User: The target is a bacterial cyclophilin TM1367-like domain-containing protein.

Target sequence: MIEPGKLVRVKIGDLTLNAELYRSDAAEDFWESLPQSGTVNRWGQEVYAAIPLQLEPTAEDREVVFVGELAYWPPGSALCVFWGPTPASRSPEEIRAASKVIPLGRLRIVPTPDLDSSQAGDTITVERAE

Starting nanobody, numbered sequentially along the chain: QVQLQESGGGLVQAGGSLRLSCAASGRTDIIRMMGWFRQAPGKEREFVAAISSITGYTKYVDSVKGRFTISRDNSKNTVYLEMNSLKPEDTAVYYCGASTMFYGRSRIAFNADYWGQGTQVTVSS

Expert: All structures and outcomes here are computed predictions, not measurements.

User: What does Arg32→Lys do in the binder's CDR1?

Expert: Arg32 rests against target Pro52. The swap is predicted to destabilize the complex. Lysine keeps no steady target contact, and binder Tyr57 loses its packing on target Glu32, although binder Arg105 gains a salt bridge there. Positive charge alone seems insufficient: arginine's longer reach and flat tip may suit the proline ring.

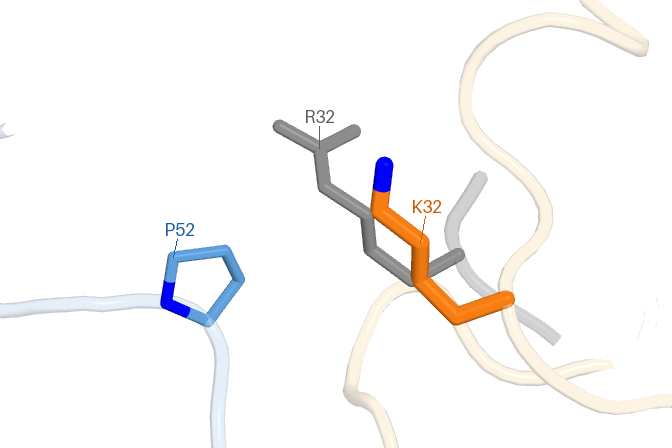
Binder Arg32→Lys near target Pro52, with the old side chain gray, the new one orange and target residues blue. Only one of the repeated predictions is pictured each time, with dashes for its possible hydrogen bonds; the text follows the consensus of the predictions, so the two can differ.

User: What about Thr55→Ile in CDR2?

Expert: Thr55 only grazes target Glu32, Leu34 and Arg128. This variant is predicted to destabilize the complex. Isoleucine packs against Glu32, binder Phe102 gains contact with target Asp29, and the Arg105 salt bridge appears again. Despite these additions, a larger, nonpolar side chain probably fits this partly charged spot poorly.

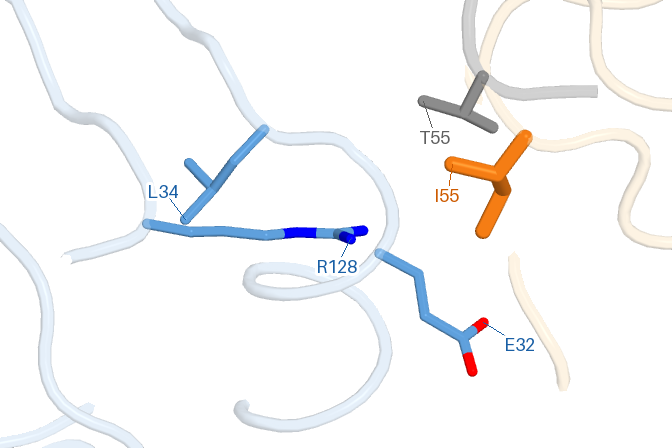
Binder Thr55→Ile with target Glu32, Leu34 and Arg128.

User: How does Phe102→Asn fare in CDR3?

Expert: Phe102 lies against target Glu32, Ser33 and Leu53, while its backbone hydrogen-bonds to the backbones of target Pro52 and Gln54. Asparagine is predicted to destabilize the complex greatly. No reliable binding arrangement emerges, so new contacts cannot be described. A small polar amide probably cannot replace the ring's broad packing surface.

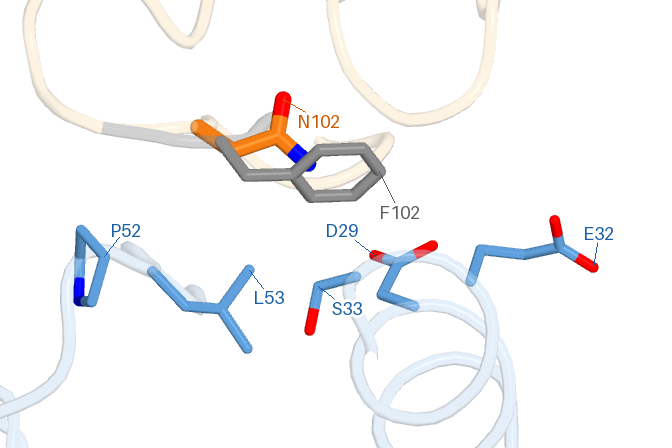
Binder Phe102→Asn with target Asp29, Glu32, Ser33, Pro52 and Leu53.

User: And Arg32→Ala?

Expert: This shortens the binder side chain touching target Pro52 to a methyl group. The predicted destabilization is large, and the nanobody's placement becomes uncertain. Alanine presumably falls well short of the proline, whereas lysine retains at least some length and the charge.

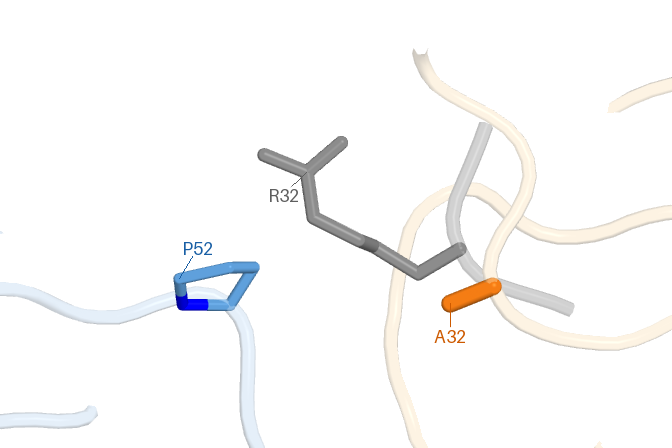
Binder Arg32→Ala near target Pro52.

User: What happens with Phe102→Glu?

Expert: An acid replaces the binder ring that contacts target Glu32, Ser33 and Leu53. The complex is predicted to be much less stable, with no dependable docking position. Besides losing the ring, the swap would put negative charge near target Asp29 and Glu32, where repulsion is likely.

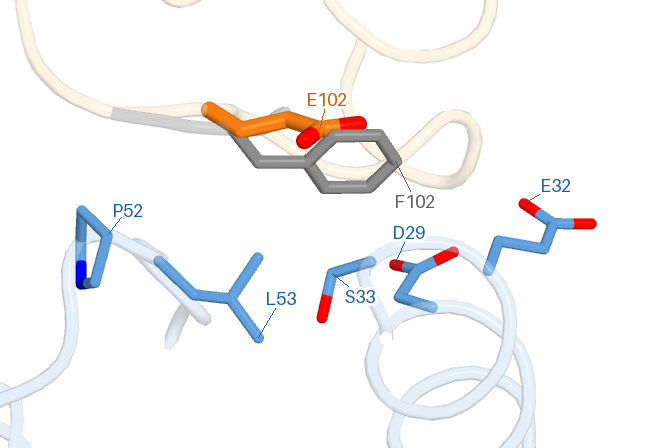
Binder Phe102→Glu with target Asp29, Glu32, Ser33, Pro52 and Leu53.

User: How about the neighboring swap, Met101→Arg?

Expert: Binder Met101 nestles against target Pro52 and Leu53. Arginine is predicted to destabilize the complex. It packs against target Pro52 and Gln54 and hydrogen-bonds to Ser77 and the Leu53 backbone. Elsewhere, binder Arg105 gains its salt bridge, but Tyr57 loses its packing on target Glu32 and Ser106 loses its backbone hydrogen bond to target Asp29. The new polar contacts apparently do not repay these losses and the lost nonpolar fit against Leu53.

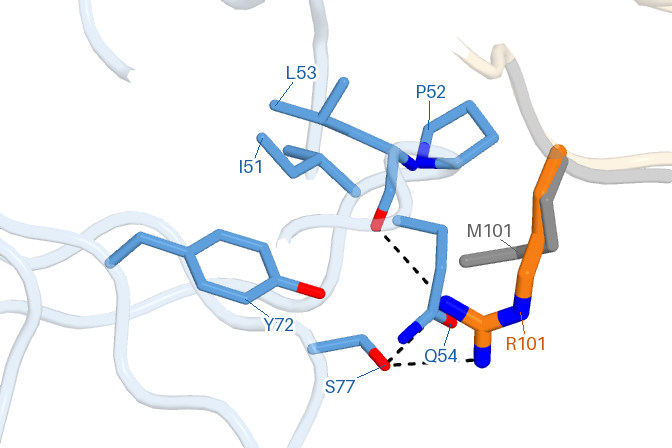
Binder Met101→Arg with target Ile51, Pro52, Leu53, Gln54, Tyr72 and Ser77.

User: What does Tyr103→Leu do?

Expert: Tyr103, in the binder's CDR3, leans on target Gln54. Leucine is predicted to destabilize the complex severely, leaving no trustworthy pose. A flat ring may cover glutamine's amide better than a branched side chain can, though this variant cannot separate the ring's role from the hydroxyl's.

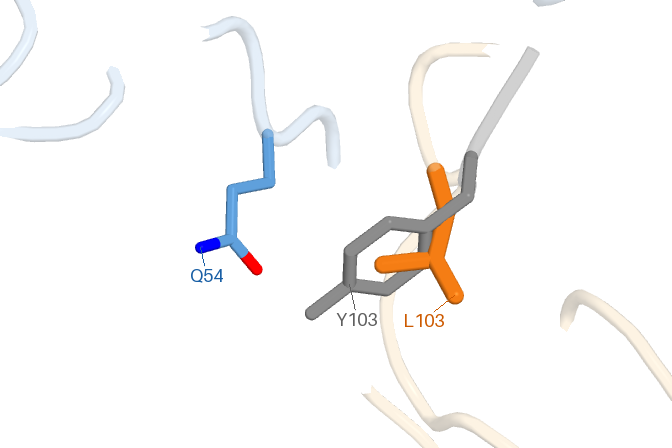
Binder Tyr103→Leu near target Gln54.

User: And Tyr57→Asn in CDR2?

Expert: Tyr57 packs against target Glu32. The prediction is a destabilized complex. Asparagine barely reaches Glu32, and binder Ser106 loses its side-chain and backbone hydrogen bonds to target Asp29, while Arg105 gains the Glu32 salt bridge. The ring probably covers the glutamate's carbon chain and may help hold CDR3 in place.

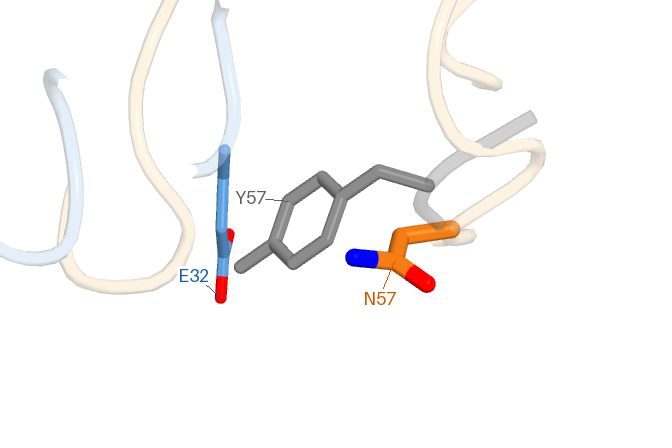
Binder Tyr57→Asn near target Glu32.

User: What about Phe102→Pro?

Expert: Binder Phe102 supplies both ring packing and backbone hydrogen bonds to target Pro52 and Gln54. Proline is predicted to destabilize the complex sharply, and no convincing arrangement is found. It lacks a backbone NH and restricts the loop's shape, which could disrupt that pairing. Since asparagine and glutamate keep the NH and also fare very poorly, the missing aromatic ring is the likely common cause.

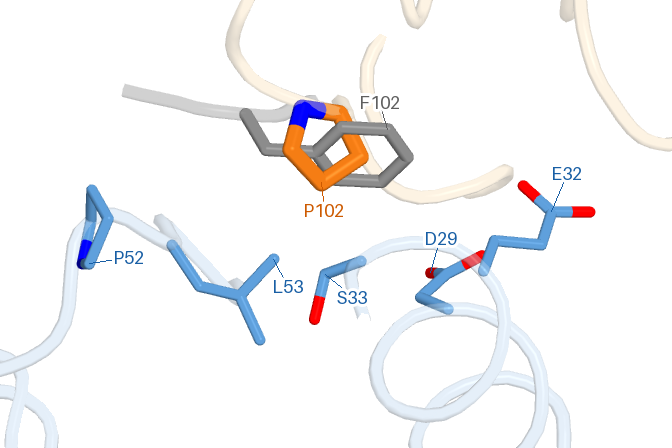
Binder Phe102→Pro with target Asp29, Glu32, Ser33, Pro52 and Leu53.

User: How does Ser53→Trp fare?

Expert: Ser53, in the binder's CDR2, has no consistent contact with the target. This swap is predicted to destabilize the complex. Tryptophan makes none either, and binder Arg32 loses its contact with target Pro52, while Arg105 again pairs with target Glu32. The effect is probably indirect, with the bulky ring crowding neighboring loops.

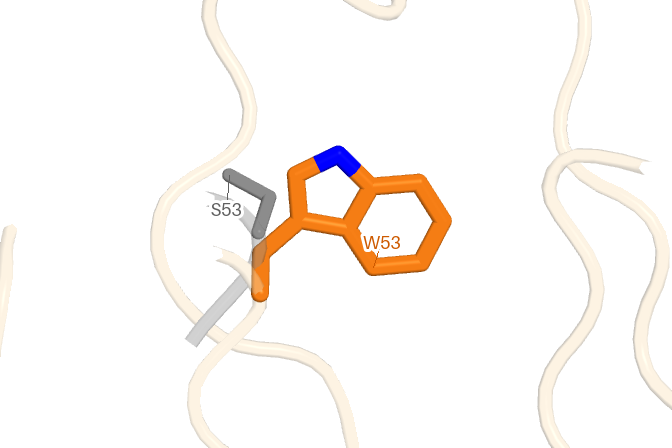
Binder Ser53→Trp, with no target residue close enough to be drawn.

User: What happens with Arg32→Gly?

Expert: This removes the entire binder side chain that meets target Pro52. The complex is predicted to be strongly destabilized and, as with alanine, has no well-defined pose. Glycine may also loosen CDR1, but the missing side chain could explain both results.

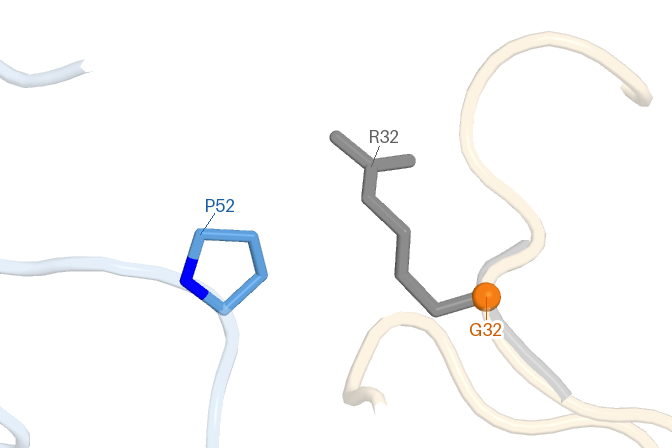
Binder Arg32→Gly near target Pro52.

User: And Thr55→Ser?

Expert: Binder Thr55 brushes target Glu32, Leu34 and Arg128. Serine is predicted to stabilize the complex, so this variant becomes the reference. Ser55 hydrogen-bonds to the backbone of Glu32. Dropping threonine's methyl group may let the hydroxyl approach more easily, consistent with the bulkier isoleucine faring poorly.

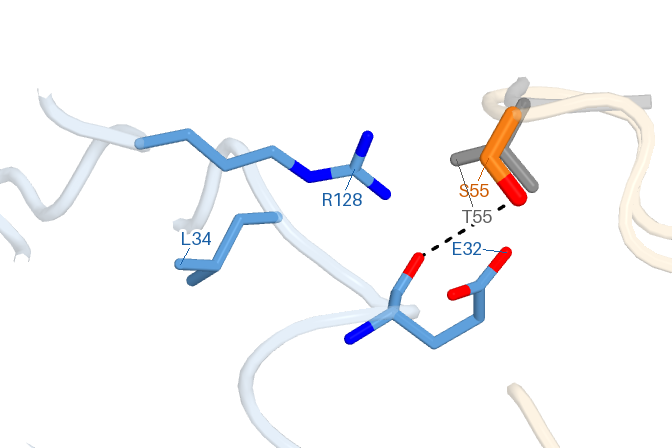
Binder Thr55→Ser with target Glu32, Leu34 and Arg128.

User: With Ser55 in place, what does Tyr57→Phe do?

Expert: The swap removes the hydroxyl from the binder ring lying against target Glu32. It is predicted to stabilize the complex and joins Ser55 in the reference. Phenylalanine keeps the packing, while binder Arg105 loses its contacts with target Asp25 and Glu28, including a salt bridge to Glu28. Together with the asparagine result, this suggests that the ring matters and the hydroxyl is dispensable. The contacts do not explain the gain itself.

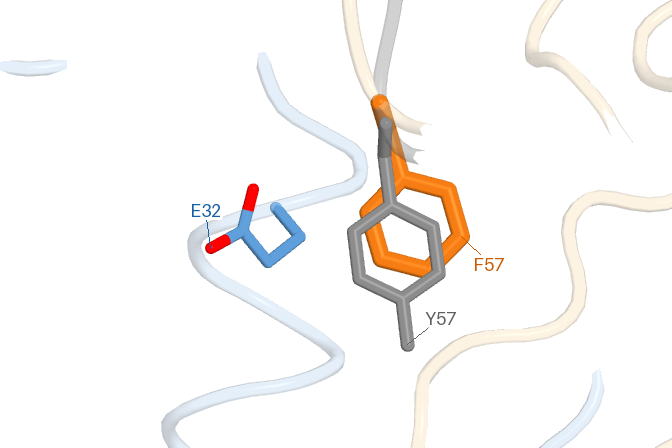
Binder Tyr57→Phe near target Glu32.

User: What about Ser55→Met?

Expert: In the current reference, binder Ser55 touches target Glu32 only lightly, so its earlier hydrogen bond is not a constant feature. Methionine is predicted to destabilize the complex. It merely skims target Leu34 and Arg128, and the salt bridge between binder Arg105 and target Glu32 returns. Like isoleucine, it is probably too large and nonpolar for this site.

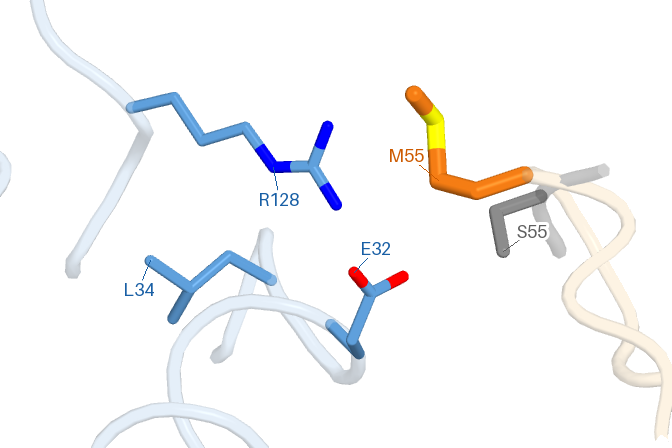
Binder Ser55→Met with target Glu32, Leu34 and Arg128.

User: How does Ile54→Asn fare?

Expert: Ile54, in the binder's CDR2, makes only glancing contact with target Pro35. Predicted stability is essentially unchanged, and the reference keeps isoleucine. Asparagine has no steady target contact, suggesting that the touch on Pro35 contributes little.

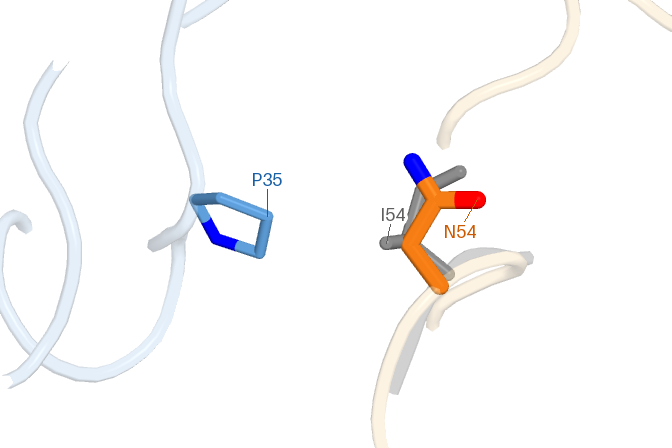
Binder Ile54→Asn near target Pro35.

User: Which design is best overall?

Expert: The reference carrying Thr55→Ser and Tyr57→Phe is predicted to form a much more stable complex than the starting nanobody, with moderate confidence in the modelled interface.

Final sequence: QVQLQESGGGLVQAGGSLRLSCAASGRTDIIRMMGWFRQAPGKEREFVAAISSISGFTKYVDSVKGRFTISRDNSKNTVYLEMNSLKPEDTAVYYCGASTMFYGRSRIAFNADYWGQGTQVTVSS

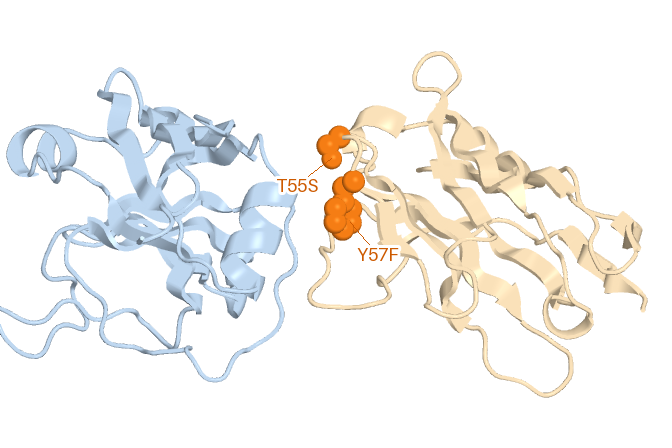
The whole final complex, with the target pale blue, the binder pale orange and side chains that differ from the start as orange spheres.

User: What does this target want from a binder?

Expert: The predictions favor a CDR3 that hugs the target loop from Pro52 to Gln54. That means flexible, nonpolar Met101 against Pro52 and Leu53, aromatic Phe102 between Leu53 and the helix bearing Glu32 and Ser33, and Tyr103 against Gln54, with Phe102's backbone hydrogen bonds intact. From CDR1, a full-length arginine at position 32 is favored for reaching Pro52.

In CDR2, the predictions favor a small serine at 55 and a plain phenyl ring at 57, both near target Glu32, while position 54 tolerates asparagine. Binder Arg105 and Ser106 hydrogen-bond to target Asp29, and Arg107 forms a salt bridge with target Glu56, though no swap tests these three.

The predictions argue against shortening binder Arg32, removing the rings at 57, 102 or 103, putting arginine at 101, or adding bulk at 53 or 55. Extra contacts alone are a poor guide, since the salt bridge from binder Arg105 to target Glu32 repeatedly appears in variants predicted to be less stable.